The surface this binder covers on SirA, a Bacillus protein that inhibits DNA replication during sporulation, is mostly helical, with phenylalanines and other nonpolar side chains among charged and polar ones. The binder is a helical miniprotein of 63 residues.

Target sequence: MRIYQIHLIVDEFASHFFGRERVIFHLFKEFEESFGEFKQTLEKQIRFITKPIQKLKINHDLVHSLQNNQYFYKNDGVFYLDMNQQSFAQLEIQERSLVMTSWGNYEAETVFFEILRKMESTFLAIDRQRQRCAWLKPIKERKFV

Starting binder: QKEDEYFDEEIKAAANLLARLYKKGDLTLEEIEDMVRSSGFSKEQIEKFKRFMKKNGVFLPLQ

Structure prediction before any mutation:
Amino acid sequence: MRIYQIHLIVDEFASHFFGRERVIFHLFKEFEESFGEFKQTLEKQIRFITKPIQKLKINHDLVHSLQNNQYFYKNDGVFYLDMNQQSFAQLEIQERSLVMTSWGNYEAETVFFEILRKMESTFLAIDRQRQRCAWLKPIKERKFV
Amino acid sequence: QKEDEYFDEEIKAAANLLARLYKKGDLTLEEIEDMVRSSGFSKEQIEKFKRFMKKNGVFLPLQ
Repeated sequence: MRIYQIHLIVDEFASHFFGRERVIFHLFKEFEESFGEFKQTLEKQIRFITKPIQKLKINHDLVHSLQNNQYFYKNDGVFYLDMNQQSFAQLEIQERSLVMTSWGNYEAETVFFEILRKMESTFLAIDRQRQRCAWLKPIKERKFV
Repeated sequence: QKEDEYFDEEIKAAANLLARLYKKGDLTLEEIEDMVRSSGFSKEQIEKFKRFMKKNGVFLPLQ
């Protein structure tokens, strides 16, 4: 099972830390591992570098992109892709992040990632299990016409 | 007072973050100024930010 936390990074931070996104990853790691007043300070710092999720817009654009996908269904506000029990992904929209859970091969989660990267240029996906992060919109696409 | 105190705490947390990143060598003073200019802070809020940066041992240019 794979779990991704997807944050929308403020443009200035995304611009300055492109290629150095481990700096941003470390802040989120510190927040997850912290407690008490230090955690509250880190939360405010995360709020400073991130933008709230436009839930209605994201919901509408996801439905529009997935409406003709035979594997797609939505239940209690959660988006699902179930590809013949070989690939599964679910996507939940929260106030300041998206949470994706997936298993099997990477096809289902890739469909969600491809849709999301077209919506916003500064989505950063955090994989705590593998200690990795990546921009959903890769630098190659922004540099090539 | 609650909203003023809350916003002051946000500016303080931002200054603590940017000062820490500067001390680690992850940001320059020019990059910090760019981030502050783009933050939507008022002139008064920028002055509060500069005071918090000074308390963290980082002196921003006078401009």

Every structure and outcome here is computed, and none is measured. Each variant is compared with the template, the best design so far, and substitutions always refer to the binder.

What's the verdict on L18I with D26Y?

Prediction: Very unfavourable, with much weaker binding. In the template, binder L18 in the first helix rests against target F13 and F48, while the backbone of loop residue D26 hydrogen-bonds to target R20. The variant has no reliable pose, and the effects of the two substitutions cannot be separated.

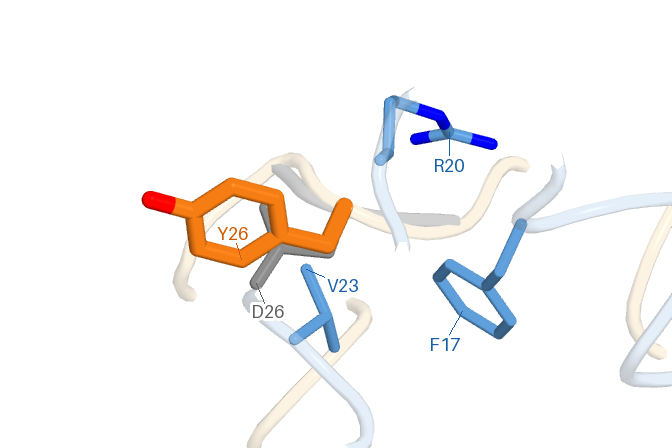
D26Y laid onto the template's pose near target F17, R20 and V23, with the old side chain gray, the new one orange and target residues blue. Here and below, any dashes link polar atoms that lie close in one sampled model; the discussion ignores those that don't recur across predictions.

Is D26L alone good or bad for binding?

Prediction: Very bad. The model cannot place this binder with confidence. Leucine keeps the backbone atoms that bond to target R20, so the old contact does not explain the loss. It may simply suit this loop's shape poorly.

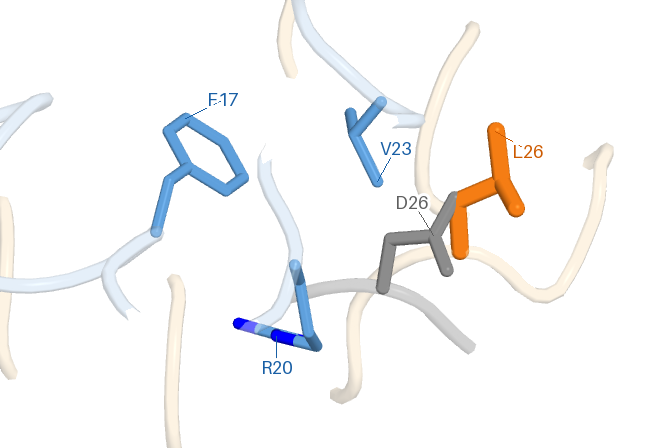
D26L beside target F17, R20 and V23.

In which direction do A13D and S38K push binding?

Prediction: Sharply downward. Binder A13 sits against target K44 and makes a backbone hydrogen bond to Q45, while S38, in the second helix, touches target E12. Both new charges look complementary to those neighbours, yet no dependable pose emerges. One or both sites may lack room.

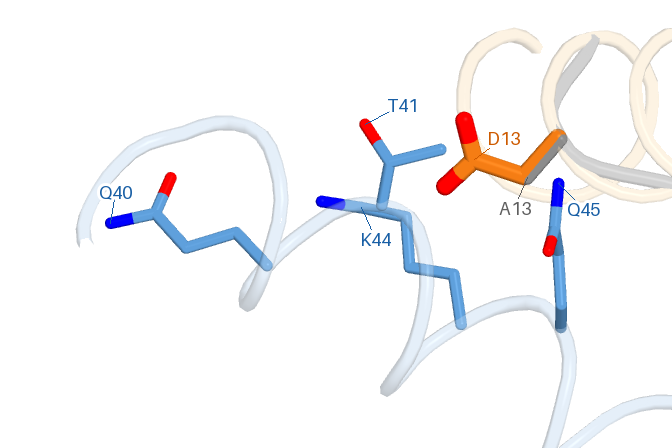
A13D laid onto the template's pose near target T41, K44 and Q45.

Does L27Y favour or disfavour binding?

Prediction: It strongly disfavours binding. Binder L27 lies in the loop against target F17. Tyrosine could in principle stack on that ring, but the pose becomes uncertain, suggesting that the site prefers leucine's smaller, wholly nonpolar shape.

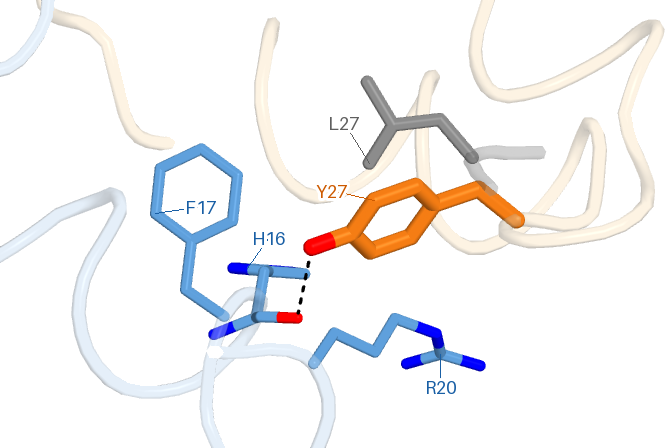
L27Y beside target H16, F17 and R20.

How would M35I change the binder's engagement with the target?

Prediction: It strengthens engagement. From the second helix, binder M35 touches target F13 and H16, whereas I35 touches F13 and F48. A stiffer, branched side chain probably fits well between the two phenylalanines. M35I joins the template.

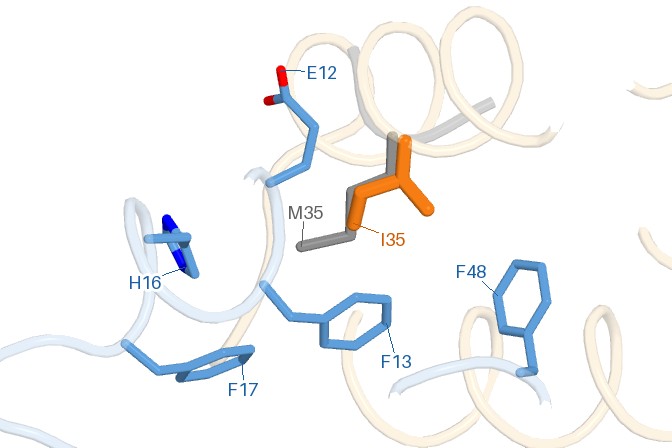
M35I among target F13, H16 and F48.

What's the verdict on E3S, E9K, S39K and F52Y together?

Prediction: Unfavourable, with weaker binding. Binder positions 3 and 52 make no lasting target contact, and K9 touches target K44 as E9 did, now pairing like charges. Where S39 only grazed target F48, K39 leans on it and hydrogen-bonds to its backbone. However, binder L18 loses target F13 and binder F41 loses F48, which may outweigh that gain.

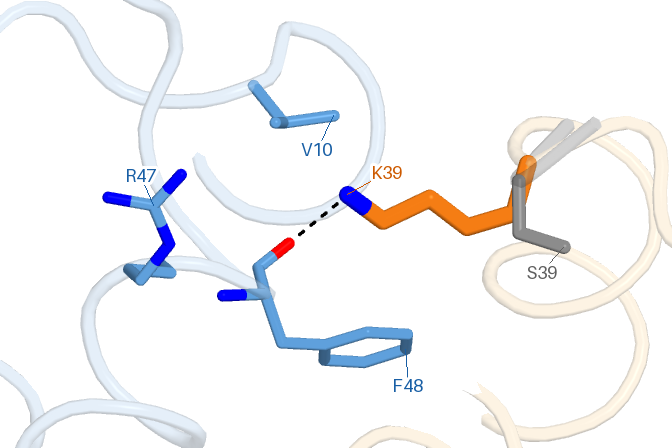
S39K near target V10, R47 and F48.

Is A14G good or bad for binding?

Prediction: Very bad. The methyl group of binder A14 rests on target F48, which glycine hardly reaches, and binder I35 loses F48 too. New contacts, from binder L21 to target V23 and binder E31 to target R20, do not compensate. Glycine probably leaves a gap and loosens the first helix.

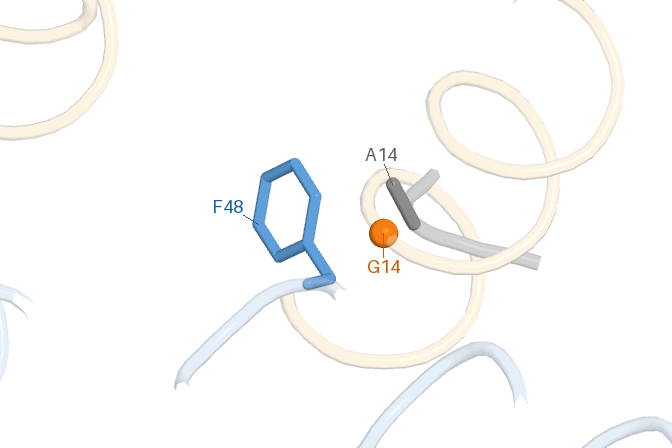
A14G next to target F48.

Which way do E9Y and S39M push binding?

Prediction: Steeply downward. Binder E9 lies against target K44, and S39 just brushes target F48. Larger, less polar side chains might be expected to cover more surface, but there is no trustworthy pose to show what either does.

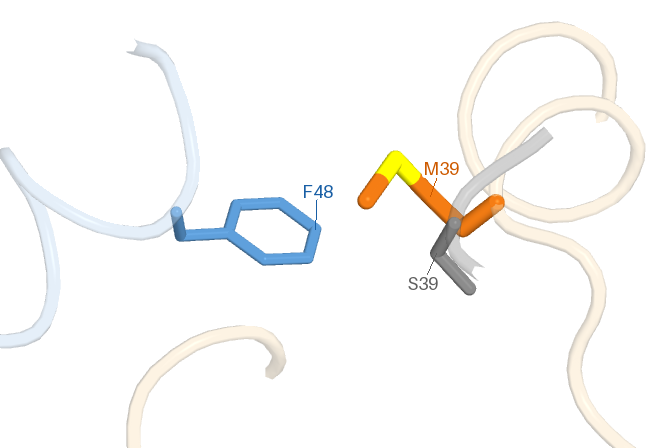
S39M next to target F48.

Does A13Q with D26Y favour or disfavour binding?

Prediction: It heavily disfavours binding, and the pose is uncertain. In this template, binder D26 touches target V23 as well as bonding to R20. Binder A13 sits close to target K44 and Q45, so glutamine may crowd that spot, though the paired change leaves this unproven.

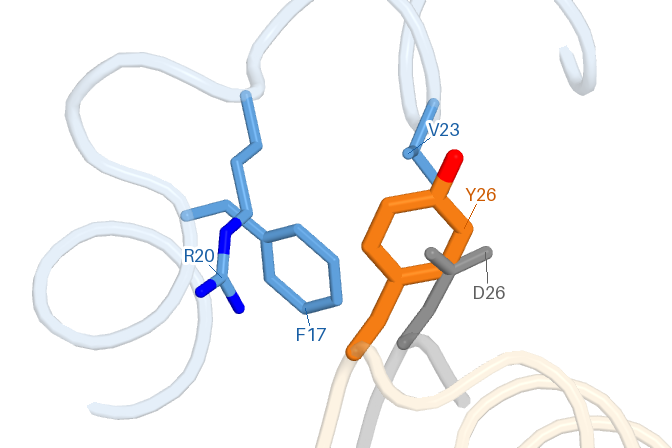
D26Y near target F17, R20 and V23.

How would E10R, A13D, A14L and R20N change engagement?

Prediction: They weaken it greatly, leaving no credible pose. Along the first helix, arginine brings a like charge near target K44, the alanines facing K44 and F48 both grow, and binder R20 gives up the charge behind its salt bridge to target E30. Any of these could contribute.

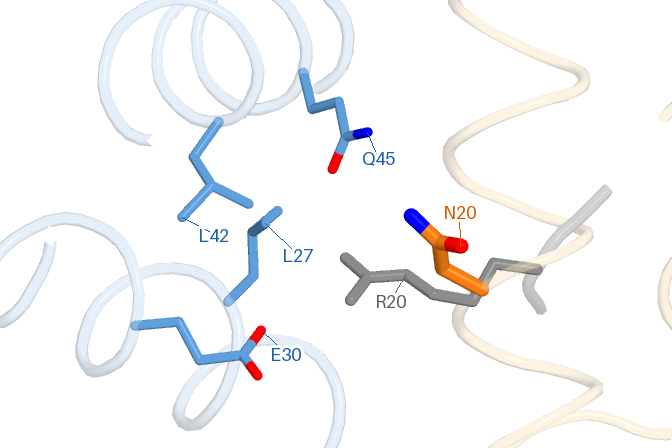
R20N near target L27, E30, L42 and Q45.

What's the verdict on N16Q with D26Y?

Prediction: Favourable, with improved binding. Binder N16 hydrogen-bonds to target Q45, while Q16 only skims T41 and Q45. Y26 keeps the loop's contacts with target R20 and V23 and adds F17, and binder L21 now meets target F13 and F17.

Fuller coverage of this nonpolar patch is a plausible reason, although neither substitution is tested alone. Tyrosine is evidently acceptable here, which casts suspicion on its earlier partners, L18I and A13Q. Both N16Q and D26Y enter the template.

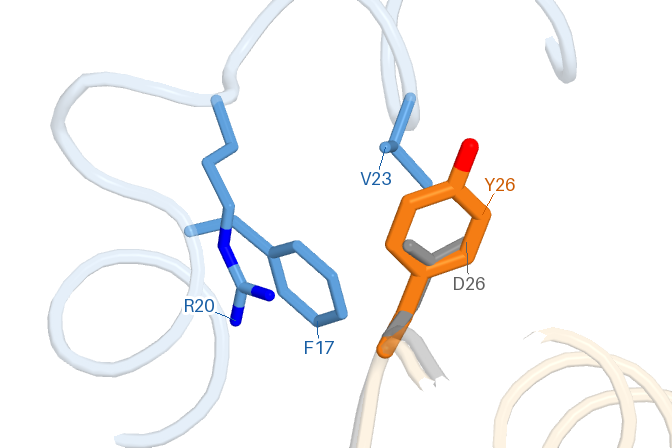
D26Y with target F17, R20 and V23.

Good or bad for binding: E10L?

Prediction: Very bad. Binder E10 scarcely touches target K44, whereas leucine settles against both K44 and F48. The added contact does not explain the loss. Glutamate's charge may be useful near the lysine even without close packing.

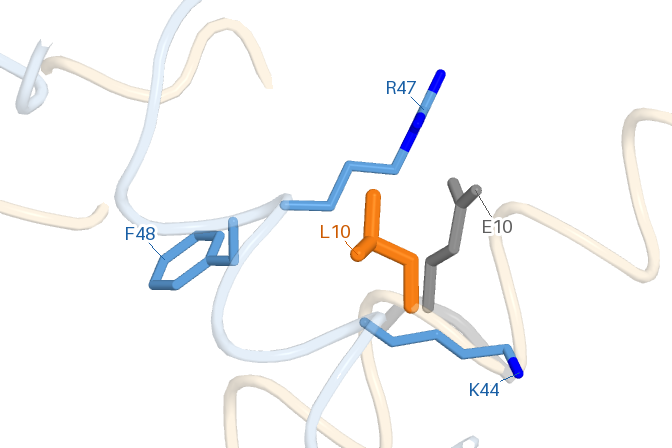
E10L near target K44, R47 and F48.

In which direction do Q1N and D34S push binding?

Prediction: Nowhere; it stays about where it was. Binder position 1 has no stable target contact in either form. In the second helix, D34 sits near the like charge of target E12, and serine replaces that pairing with a hydrogen bond. The chemistry looks sensible but brings no clear gain, so neither substitution is kept.

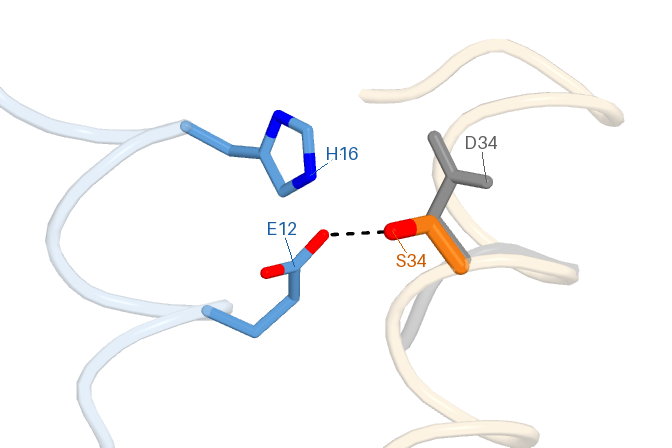
D34S beside target E12 and H16.

Do E10K, Q16R, L27N and D34N favour or disfavour binding?

Prediction: They strongly disfavour it, and the binder's placement becomes unreliable. Binder positions 10 and 16 turn positive near target K44 and Q45, a polar asparagine replaces the leucine on target F17, and position 34 loses its charge near target E12. Lost nonpolar packing and repulsion from K44 are both possible causes.

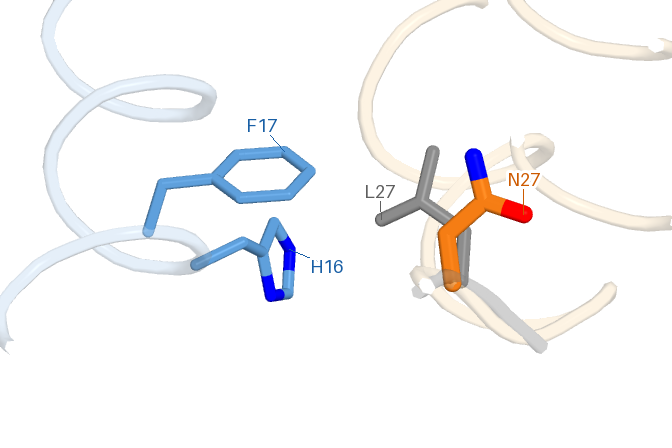
L27N laid onto the template's pose near target H16 and F17.

How would A13L and F41W change engagement?

Prediction: They weaken it severely. Binder A13 nestles against target K44 and Q45, and binder F41, in a loop, rests on target F48. Both become bulkier, and no convincing pose remains. Every larger residue tried at position 13 accompanies a large predicted loss, hinting at limited space, though always alongside other substitutions.

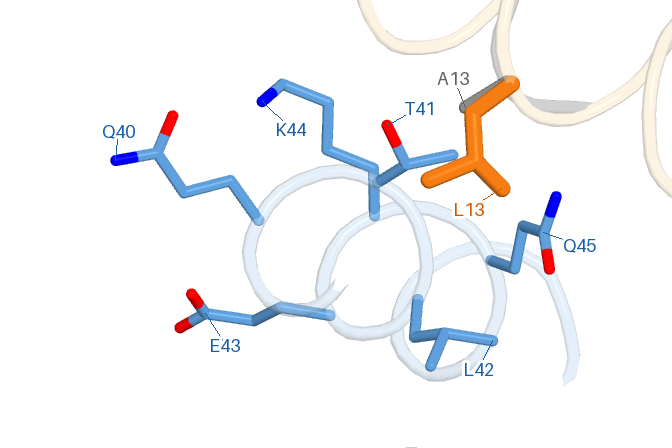
A13L laid onto the template's pose near target T41, K44 and Q45.

What's the verdict on Q16H, L18G, E31V and D34R?

Prediction: Unfavourable, with weaker binding. The binder's new H16 hydrogen-bonds to target Q45, R34 forms a salt bridge with target E12, and V31 touches target H16 as E31 did. Binder E10 also gains target K44, and Y26 a backbone bond to target H16.

But glycine abandons the contact L18 made with target F48, and binder L21, I35 and S38 lose target F17, H16 and E12, respectively. The polar gains apparently cannot offset the lost packing.

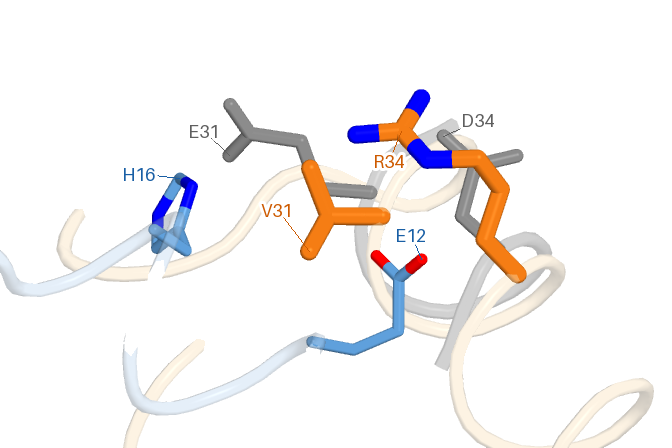
D34R and E31V beside target E12 and H16.

Are E3Y, E5N, E31M and D34S good or bad for binding?

Prediction: Good. Binder positions 3 and 5 have no persistent target contact before or after. M31 takes over from E31 against target H16, offering a flexible nonpolar surface to the ring. S34 touches and hydrogen-bonds to target E12, removing a like-charge pairing.

Since D34S with Q1N changed little, E31M or the overall drop in negative charge may matter, but nothing isolates the cause. All four go into the template.

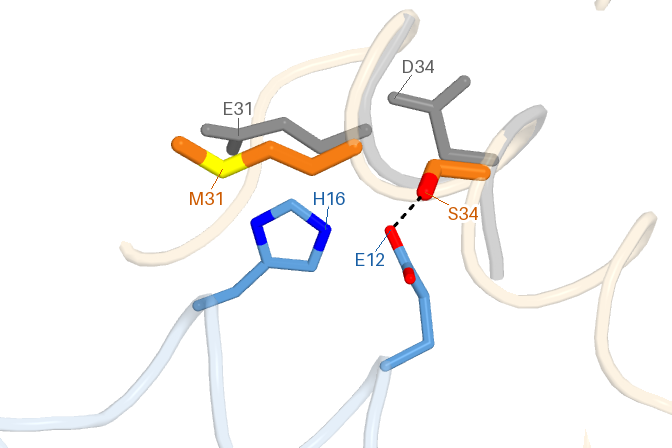
D34S and E31M beside target E12 and H16.

Which way does E9A push binding?

Prediction: Neither way to any real extent. Alanine touches target K44 just as binder E9 does, suggesting that this position does not need its negative charge. The template keeps E9.

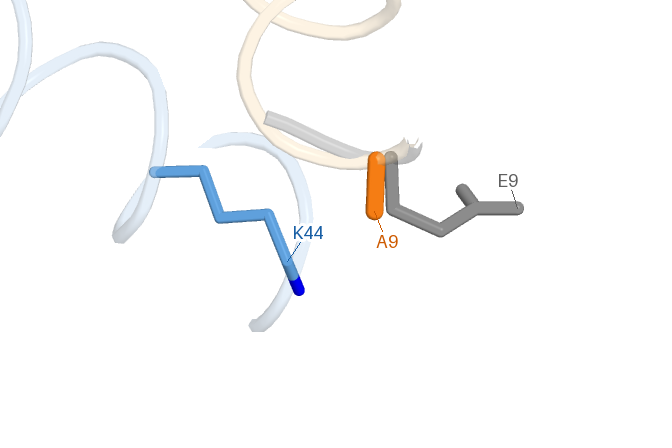
E9A next to target K44.

Do E9K, L17N, L21H and Y26D favour or disfavour binding?

Prediction: They disfavour it greatly, with no reliable pose. Binder L17 rests on target L27 and Q45, L21 on target F13 and F17, and Y26 on target F17 and V23. Making all three more polar probably undermines the nonpolar centre of the interface, while K9 adds a like charge beside target K44.

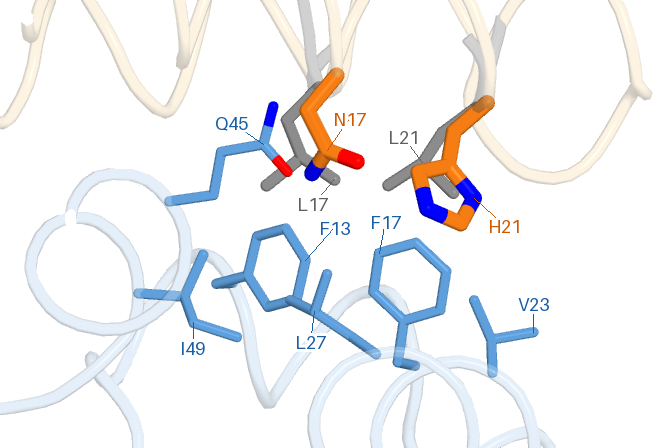
L17N and L21H laid onto the template's pose near target F13, F17, L27 and Q45.

The best design overall carries E3Y, E5N, N16Q, D26Y, E31M, D34S and M35I. It has a confidently modelled interface and is predicted to bind far better than the starting binder.

Final binder: QKYDNYFDEEIKAAAQLLARLYKKGYLTLEMIESIVRSSGFSKEQIEKFKRFMKKNGVFLPLQ

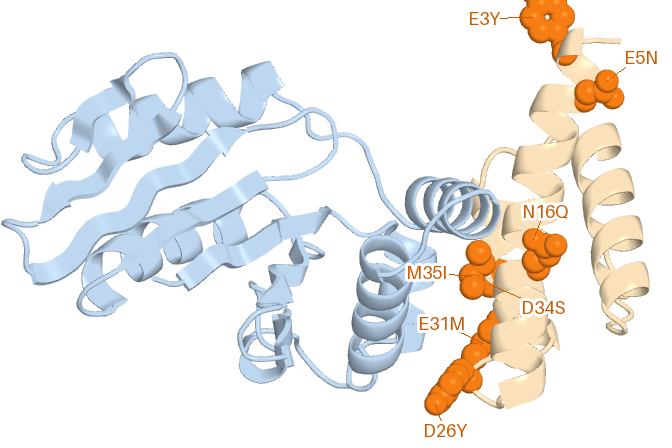
The final complex, with the target pale blue, the binder pale orange and side chains that differ from the start shown as orange spheres.

The predictions favour a binder that covers target F13, F17 and F48 with well-fitted nonpolar side chains. That means alanine at binder position 14, leucines at 17, 18, 21 and 27, isoleucine at 35 and phenylalanine at 41. Tyrosine at 26, over target F17 and V23, and methionine at 31, against target H16, also suit the model, though each arrived with other substitutions.

Around that centre, the favoured design keeps a small alanine at binder position 13 by target K44 and Q45, glutamate at 10 near K44, arginine at 20 for target E30, and serines at 34 and 38 facing target E12. Position 9 tolerates alanine. The predictions argue against glycine or polar residues in the nonpolar centre, extra bulk at 13 or 27, and leucine at 10 or 26. They also caution against trading existing packing for a new hydrogen bond or salt bridge.